The target is a lipoate–protein ligase, or possibly one domain of it, from an unclassified member of Candidatus Bathyarchaeota.

Target sequence: MGRAAYKVEGGKLIKVQLEERDGRIEKVRIMGDFFLHPEDLIEEIERDLVGKALEEGVLASSIEALIEERGATLLGASPRDIARCIIMASEEGR

Starting antibody Fv: VH: QVQLVQSGAEVKKPGASVKVSCKASGYTFTKSVMHWVRQAPGQGLEWMGYIVLKNGKKKYNEKFKGKATMTSDTSASTAYMELSSLRSDDTAVYYCARQNGGGEKSYYWGQGTTVTVSS VL: DIVMTQSPSTLSASVGDRVTITCKASQSISTNLAWYQQKPGKAPKLLISDASSLQSGVPSRFSGSGSGTEFTLTISSLQPDDFATYFCQQSGKNPYTFGQGTKLEIK

The two are predicted to dock like this:
Amino acid sequence: MGRAAYKVEGGKLIKVQLEERDGRIEKVRIMGDFFLHPEDLIEEIERDLVGKALEEGVLASSIEALIEERGATLLGASPRDIARCIIMASEEGR
Amino acid sequence: QVQLVQSGAEVKKPGASVKVSCKASGYTFTKSVMHWVRQAPGQGLEWMGYIVLKNGKKKYNEKFKGKATMTSDTSASTAYMELSSLRSDDTAVYYCARQNGGGEKSYYWGQGTTVTVSS
Amino acid sequence: DIVMTQSPSTLSASVGDRVTITCKASQSISTNLAWYQQKPGKAPKLLISDASSLQSGVPSRFSGSGSGTEFTLTISSLQPDDFATYFCQQSGKNPYTFGQGTKLEIK
Repeated sequence: MGRAAYKVEGGKLIKVQLEERDGRIEKVRIMGDFFLHPEDLIEEIERDLVGKALEEGVLASSIEALIEERGATLLGASPRDIARCIIMASEEGR
Repeated sequence: QVQLVQSGAEVKKPGASVKVSCKASGYTFTKSVMHWVRQAPGQGLEWMGYIVLKNGKKKYNEKFKGKATMTSDTSASTAYMELSSLRSDDTAVYYCARQNGGGEKSYYWGQGTTVTVSS
Repeated sequence: DIVMTQSPSTLSASVGDRVTITCKASQSISTNLAWYQQKPGKAPKLLISDASSLQSGVPSRFSGSGSGTEFTLTISSLQPDDFATYFCQQSGKNPYTFGQGTKLEIK
């Protein structure tokens, strides 16, 4: 299990817990004090990321697409900030 | 120190409109989400919606669409809630509550604005 | 809309007592539950976010637990300042909704 915390410059703290297998996400938990409406969307993002390659651009695009599709609001952290924190968590385990 | 100062109490007749203001100090206004919540006398709290202060993105509780209009003026560090076609059951205390998007998760509440709608 | 049901509606207790207030959601909201304290004539004050995360400056005698549909606010040793009305609020689903409140009175 990899872990990371990432304070967005001018933003909020993101924390990630990551389980990976063969360079892909097996399980991810995304936490932090950023704003997300509705808040249950974080669980859908976590589920949607399972099976994705651990590449920042892939993860960022996936998160952004889901937020847009649901008409959700995310402040204090961007999809790329979250993706970067996931990559940091994968690198901590090495 | 965070402060949200709301405009004063209002007494209105049915059918009128009212505009409640909520002025923020001590924070960068544009990095916040401002919620509006009302509380009728002796009753619980109702979430009315929020406005993203940087870009004006809004989400309304469906119950208040057409009744409430949220706006903001970033140069004045002020959010507004306008209520139209007032009815006696709109009598309530109206609160603004700031949710910070750039620091620890926090909610700061205004002191409330009493709106009384009576004949 | 998610209905938030608190129990009890009124609770009488003495200084030093351990008190528990419960909140039930009509659908799962995961841990997206906040607890607020409100005193007469005042705005609500956030005590706990995310079901169990104590807010800065809130005494450690306050604690929260639960997930899914059932949540609990506990005050381990009641102080005079704690007599107030307590509300739960869910932020998991749109629209946000509050419980009806629990009035905590001095016995």

The site includes strand residues Lys12, Phe35, His37, Thr73 and Leu75, loop residue Asp33, and an acidic helical patch of Glu39, Asp40 and Glu43. Target residues have no prefix, while H: and L: mark the binder's heavy and light chains, each numbered sequentially. All structures and outcomes here are computed, and none has been tested experimentally. The starting design is the first lead.

## Mutant 1: H:Lys57

In CDR-H2, H:Lys57 hydrogen-bonds to Thr73 and the Ala72 backbone. Does changing H:lysine 57 to phenylalanine weaken predicted binding?

Prediction: Yes, greatly, and no reliable complex emerges. A likely reason is that phenylalanine's ring can supply neither hydrogen bond.

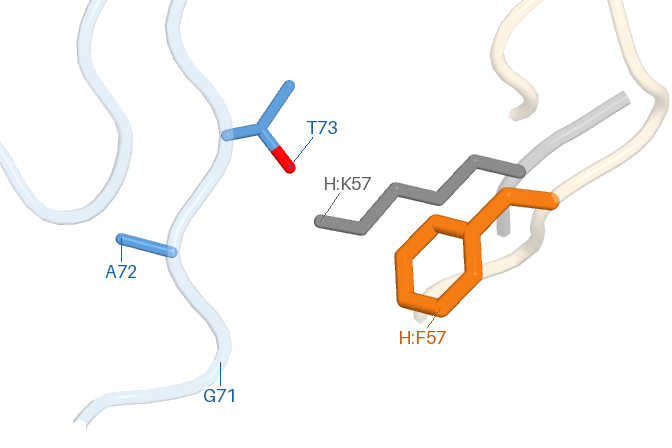
H:lysine 57 to phenylalanine is overlaid near Gly71, Ala72 and Thr73, with the old side chain gray, the new one orange and the target blue. The close-ups each come from a single predicted structure, whose polar contacts are dashed; the text goes by what most predictions agree on, which may be fewer bonds.

## Mutant 2: L:Ile29

L:Ile29 in CDR-L1 only grazes Asp40. Would you expect L:isoleucine 29 to lysine to loosen the binder's hold?

Prediction: No, the modelled hold is about the same, and the mutation is not kept. Lysine also just grazes Asp40, which may explain the tolerance. Nearby, L:Ser30 switches its hydrogen bond from Glu43 to Asp40.

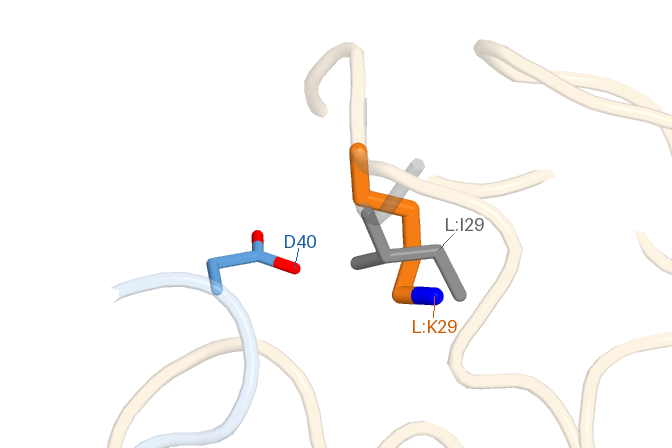
L:isoleucine 29 to lysine appears beside Asp40.

## Mutant 3: H:Tyr50 and H:Gly103

H:Tyr50 in CDR-H2 lies against Phe35, His37 and Thr73, hydrogen-bonding to the last, while H:Gly103 in CDR-H3 brushes Asp33. Do H:tyrosine 50 to glycine and H:glycine 103 to leucine cost predicted affinity?

Prediction: Yes, a great deal, and the binder's placement becomes uncertain. Removing the ring plausibly leaves a gap, though leucine may contribute too.

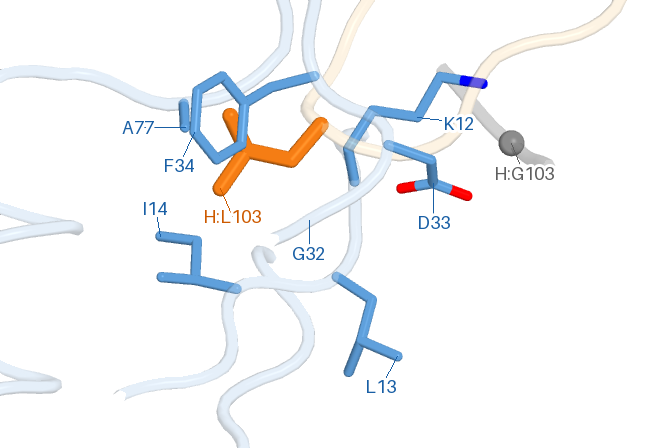
H:glycine 103 to leucine is overlaid near Lys12, Asp33 and Phe34.

## Mutant 4: H:Val33 and H:Glu104

H:Val33 in CDR-H1 rests on Phe35, and H:Glu104 in CDR-H3 skims Asp33. Do H:valine 33 to tryptophan and H:glutamate 104 to tryptophan improve on the current lead?

Prediction: No, they are a large step backward, with no dependable binding geometry. Either bulky ring could crowd the interface.

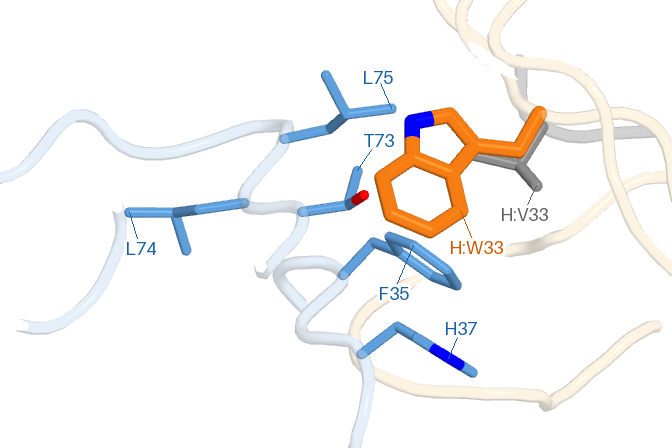
H:valine 33 to tryptophan is overlaid near Phe35, His37 and Leu75.

## Mutant 5: H:Gly102 and L:Ser91

H:Gly102 has no lasting target contact, whereas L:Ser91 in CDR-L3 holds Glu39 through packing and hydrogen bonds, including one between backbones. Do H:glycine 102 to isoleucine and L:serine 91 to aspartate weaken modelled binding?

Prediction: Yes, severely, leaving the contacts uncertain. Aspartate may repel Glu39, and isoleucine may restrict CDR-H3.

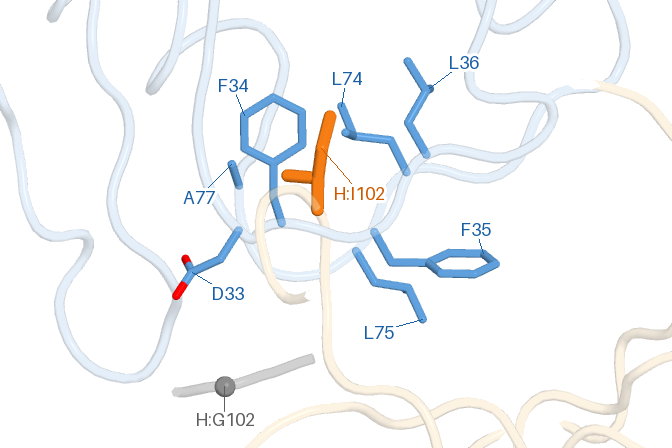
H:glycine 102 to isoleucine is overlaid near Asp33, Phe35 and Leu75.

## Mutant 6: H:Glu104 and L:Ser30

H:Glu104 skims Asp33, and L:Ser30 in CDR-L1 hydrogen-bonds to Glu43. Would you expect H:glutamate 104 to histidine with L:serine 30 to glutamate to loosen the hold?

Prediction: Yes, the computed hold loosens sharply, with no trustworthy arrangement. Repulsion from the acidic helix is plausible, but the mutations' effects cannot be separated.

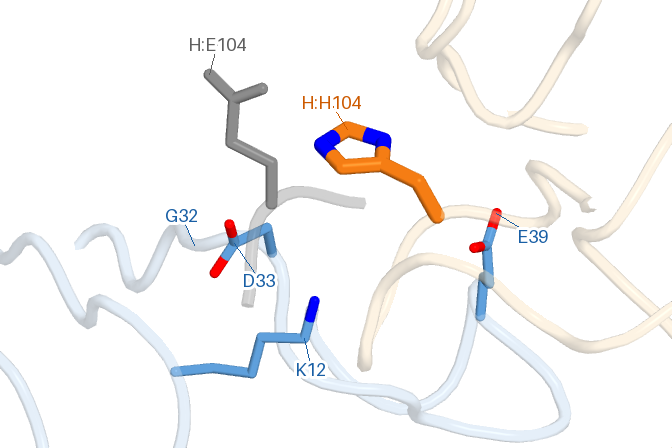
H:glutamate 104 to histidine is overlaid near Lys12, Asp33 and Glu39.

## Mutant 7: H:Val33 and L:Ser30

These residues meet Phe35 and Glu43, respectively. Does the mutant with H:valine 33 to tyrosine and L:serine 30 to arginine lose predicted affinity?

Prediction: Yes, heavily, and it cannot be placed reliably. Arginine's charge should suit the helix, so excess bulk at either position seems the likelier problem.

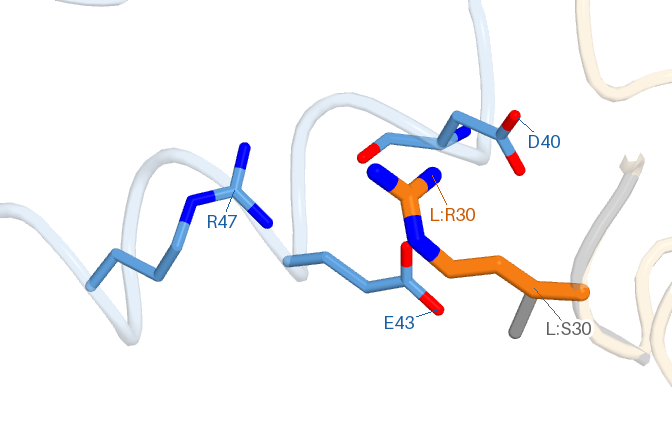
L:serine 30 to arginine is overlaid near Asp40, Glu43 and Arg47.

## Mutant 8: H:Gly101 and H:Glu104

In CDR-H3, H:Gly101 lightly touches Lys12, and H:Glu104 skims Asp33. Is H:glycine 101 to glutamate with H:glutamate 104 to lysine an improvement?

Prediction: Yes, modelled binding improves, and this becomes the current lead. H:Glu101 settles against Leu75, and H:Gly103 gains a backbone hydrogen bond with Asp33. H:Lys104 makes no steady contact, but its charge may suit the acidic surroundings. This comparison cannot credit either mutation alone.

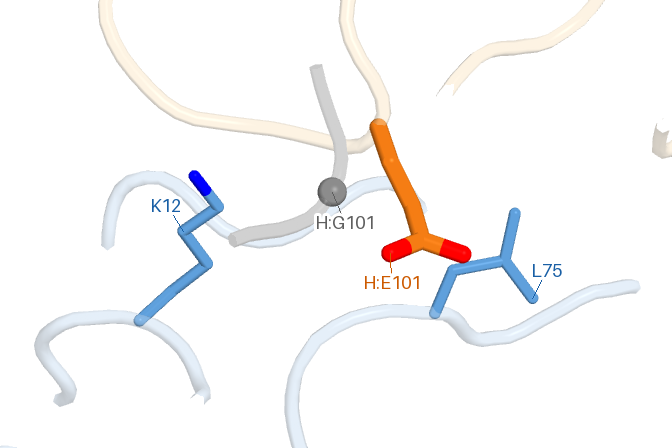
H:glycine 101 to glutamate appears with Lys12 and Leu75.

## Mutant 9: L:Asn32

L:Asn32 in CDR-L1 lies against Glu39 and hydrogen-bonds to Asp40. Does L:asparagine 32 to tyrosine weaken predicted binding?

Prediction: No, it is essentially unchanged, and the current lead stays. Tyrosine spans Glu39, Asp40 and Glu43 and hydrogen-bonds to Glu43. These gains may merely offset the lost bond to Asp40.

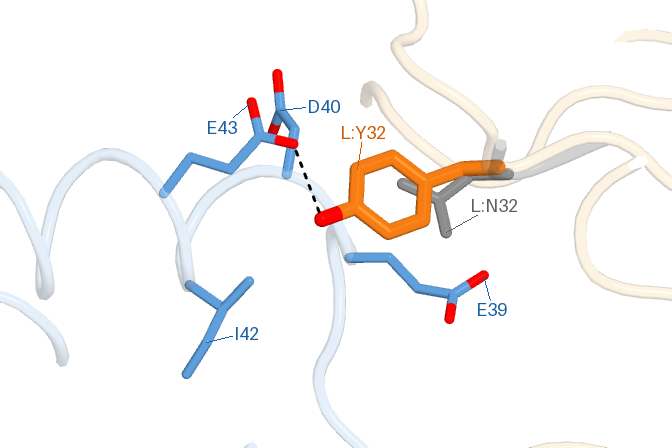
L:asparagine 32 to tyrosine appears with Glu39, Asp40, Ile42 and Glu43.

## Mutant 10: H:Lys57 and H:Lys105

H:Lys57 hydrogen-bonds to Ala72 and Thr73, while H:Lys105 in CDR-H3 forms a salt bridge with Glu39. Would you expect H:lysine 57 to leucine with H:lysine 105 to arginine to loosen the hold?

Prediction: Yes, the modelled hold loosens. Arginine preserves the bridge, but leucine only grazes Thr73, and L:Asn94 loses a hydrogen bond to His37. The missing polar contacts are a likely cause, consistent with mutant 1.

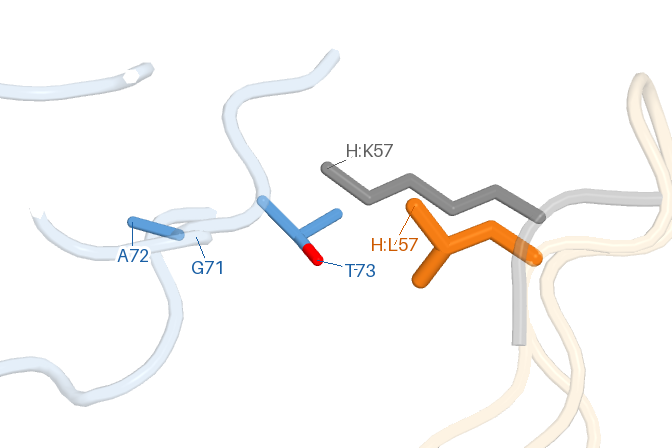
H:lysine 57 to leucine appears with Gly71, Ala72 and Thr73.

## Mutant 11: L:Ser91 and L:Gly92

These CDR-L3 neighbors bond backbone to backbone with Glu39 and Asp40, respectively. Do L:serine 91 to asparagine and L:glycine 92 to serine cost predicted affinity?

Prediction: Yes, the loss is large, and no convincing complex forms. Such close backbone pairing may leave little room for larger side chains.

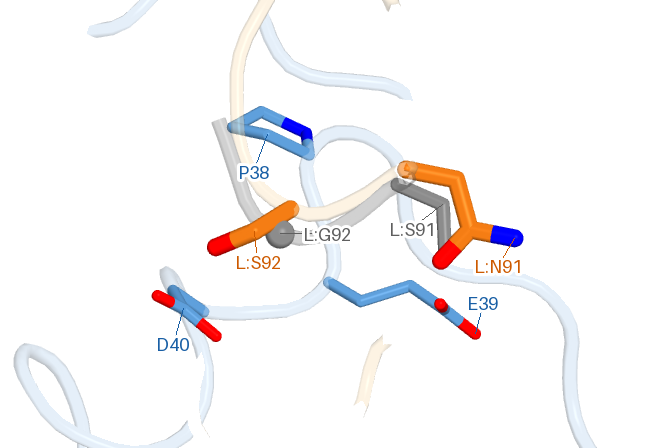
L:serine 91 to asparagine and L:glycine 92 to serine are overlaid near Pro38, Glu39 and Asp40.

## Mutant 12: H:Lys57 and L:Gly92

H:Lys57 engages Ala72 and Thr73, and L:Gly92 pairs with the Asp40 backbone. Does H:lysine 57 to histidine with L:glycine 92 to serine improve on the current lead?

Prediction: No, it falls far behind, with uncertain contacts. Histidine may lack lysine's reach, and serine may disfavor a backbone shape that glycine allows.

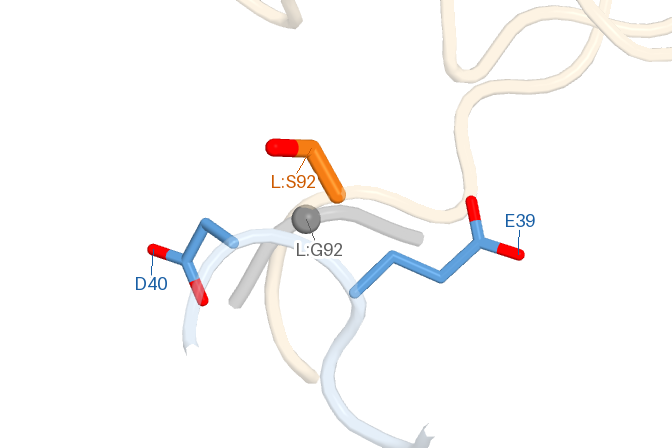
L:glycine 92 to serine appears with Glu39 and Asp40.

## Mutant 13: H:Tyr50

H:Tyr50 contacts Phe35, His37 and Thr73. Does H:tyrosine 50 to serine weaken computed binding?

Prediction: Yes, drastically, and the binder finds no clear seat. Serine keeps a hydroxyl but presumably cannot replace the ring's packing or reach Thr73.

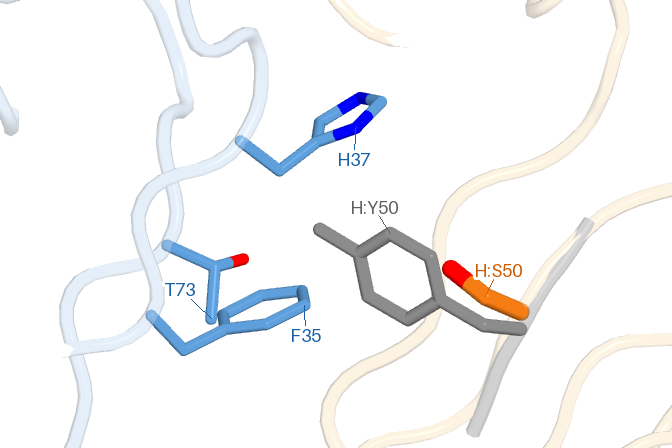
H:tyrosine 50 to serine is overlaid near Phe35, His37 and Thr73.

## Mutant 14: H:Asn100 and L:Asn32

In the current lead, H:Asn100 in CDR-H3 brushes Phe35, and L:Asn32 contacts Glu39 and Asp40. Would you expect H:asparagine 100 to glycine with L:asparagine 32 to histidine to loosen the hold?

Prediction: No, the modelled hold tightens, and both mutations join the current lead. Histidine lies across Glu39, Asp40 and Glu43, hydrogen-bonding to both glutamates, while the H:Gly100 backbone bonds to Lys12. H:Gln99 and H:Lys105 gain contacts with Asp33, and H:Glu101 leaves Leu75. Better polar pairing, a more pliable CDR-H3, or both may explain the gain.

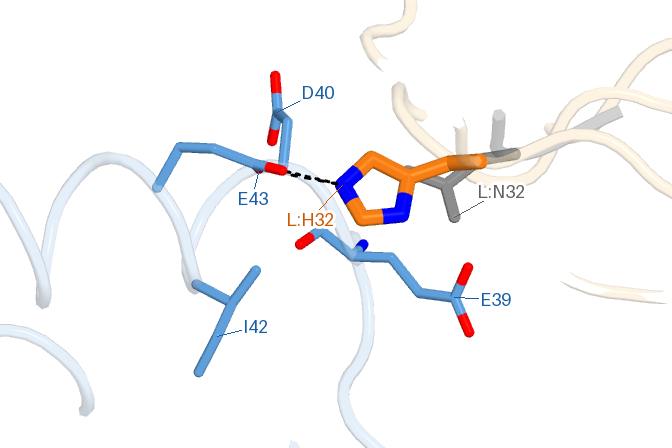
L:asparagine 32 to histidine appears with Glu39, Asp40, Ile42 and Glu43.

## Mutant 15: H:Val33 and H:Gly103

H:Val33 rests on Phe35, and H:Gly103 grazes Asp33. Does the mutant with H:valine 33 to isoleucine and H:glycine 103 to alanine lose predicted affinity?

Prediction: Yes, it does. Isoleucine reaches Leu75 as well as Phe35, and alanine brushes Leu13 and Asp33, so the contacts do not explain the loss.

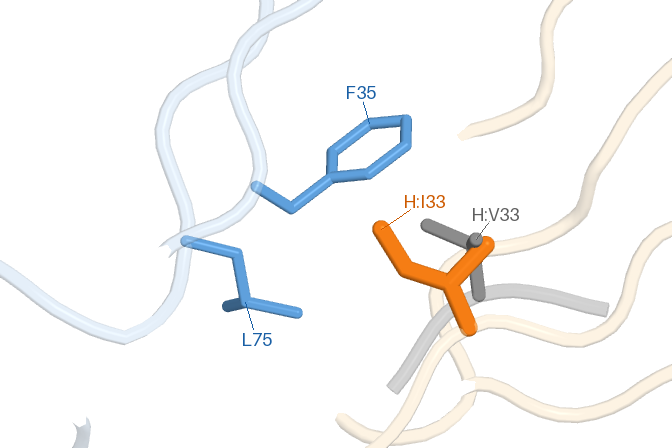
H:valine 33 to isoleucine appears with Phe35 and Leu75.

## Mutant 16: H:Lys105 and L:Asn94

H:Lys105 lies against Asp33 and bridges to Glu39, while L:Asn94 in CDR-L3 packs against and hydrogen-bonds to His37. Is H:lysine 105 to proline with L:asparagine 94 to serine an improvement?

Prediction: No, it is a large step backward. Proline makes no lasting contact, serine retains only the hydrogen bond, and H:Gly100 releases Lys12. The lost salt bridge and reduced packing may both matter.

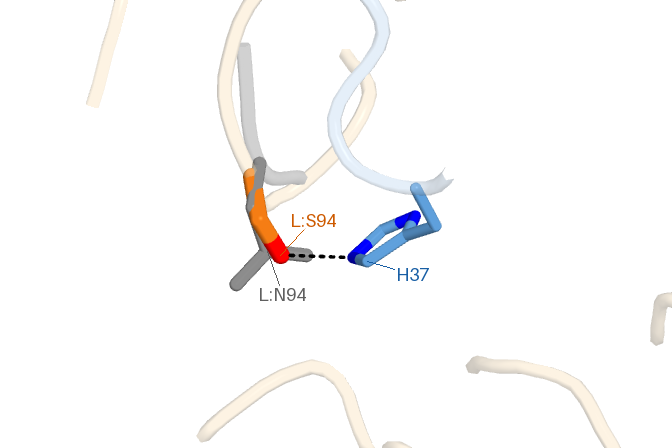
L:asparagine 94 to serine appears beside His37.

## Mutant 17: H:Ser32 and H:Val52

H:Ser32 in CDR-H1 just reaches Leu75, and H:Val52 in CDR-H2 sits against it. Do H:serine 32 to leucine and H:valine 52 to histidine weaken predicted binding?

Prediction: Yes, greatly, with no reliable placement. A larger, polar histidine may spoil the hydrophobic contact, or the new leucine may crowd it.

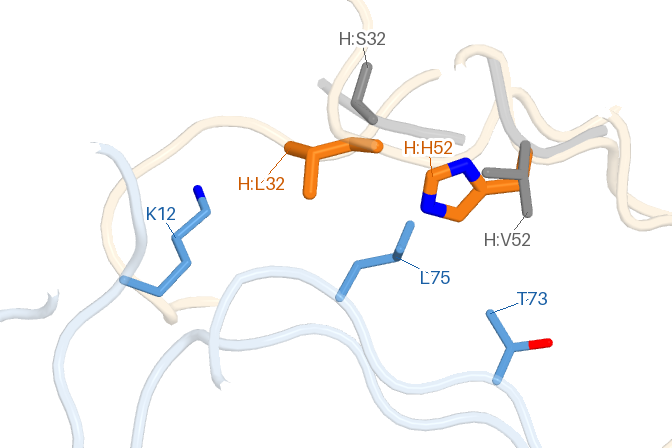
H:serine 32 to leucine and H:valine 52 to histidine are overlaid near Lys12, Thr73 and Leu75.

## Mutant 18: H:Glu101

H:Glu101 now only grazes Lys12. Does H:glutamate 101 to glycine cost predicted affinity?

Prediction: No, computed affinity rises, and the mutation is kept. Glycine also grazes Lys12, so this contact offers no explanation, though added flexibility or reduced negative charge might. The result hints that H:Lys104 is the useful half of mutant 8, but the surrounding sequence now differs.

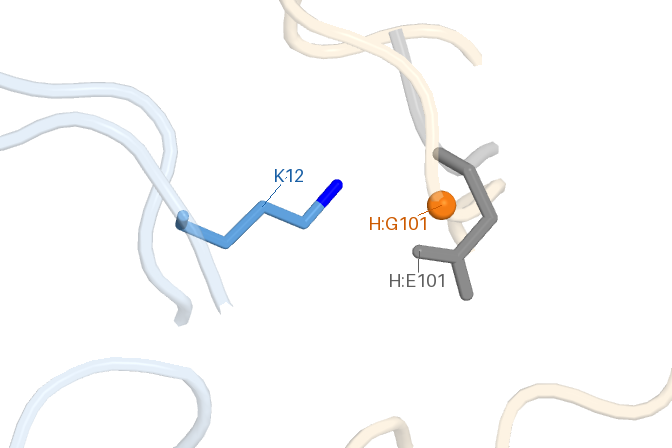
H:glutamate 101 to glycine appears beside Lys12.

## What the predictions favor

Mutant 18 is the best design overall, with far better predicted binding than the start. It carries H:asparagine 100 to glycine, H:glutamate 104 to lysine and L:asparagine 32 to histidine.

Final sequence: VH: QVQLVQSGAEVKKPGASVKVSCKASGYTFTKSVMHWVRQAPGQGLEWMGYIVLKNGKKKYNEKFKGKATMTSDTSASTAYMELSSLRSDDTAVYYCARQGGGGKKSYYWGQGTTVTVSS VL: DIVMTQSPSTLSASVGDRVTITCKASQSISTHLAWYQQKPGKAPKLLISDASSLQSGVPSRFSGSGSGTEFTLTISSLQPDDFATYFCQQSGKNPYTFGQGTKLEIK

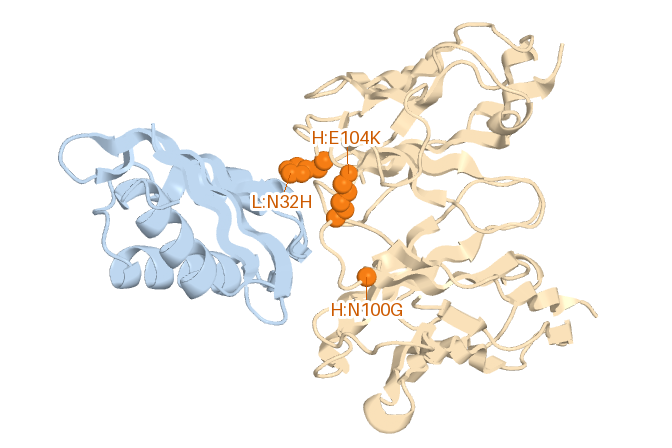
The whole complex shows the target in pale blue, the binder in pale orange and the side chains that differ from the start as orange spheres.

Over Phe35, His37, Thr73 and Leu75, the predictions favor an aromatic H:Tyr50 flanked by compact, hydrophobic H:Val33 and H:Val52, with H:Trp47, L:Asn94 and L:Tyr96 around His37. A long hydrogen-bond donor appears preferable at H:57, although that lysine's contacts do not persist in the final model.

Facing Asp33 and the acidic helix, they favor positive or hydrogen-bonding side chains: H:Lys104, H:Lys105, L:Ser30, L:His32 and L:Lys93. Small L:Ser91 and L:Gly92 pair with the helix backbone, while glycines at H:100 and H:102 offer their backbones to Lys12.

The changes to avoid, though many are seen only in pairs, are removing the H:Tyr50 ring, replacing H:Lys57, enlarging the close-fitting small residues, adding acids opposite the helix and giving up the salt bridge to Glu39.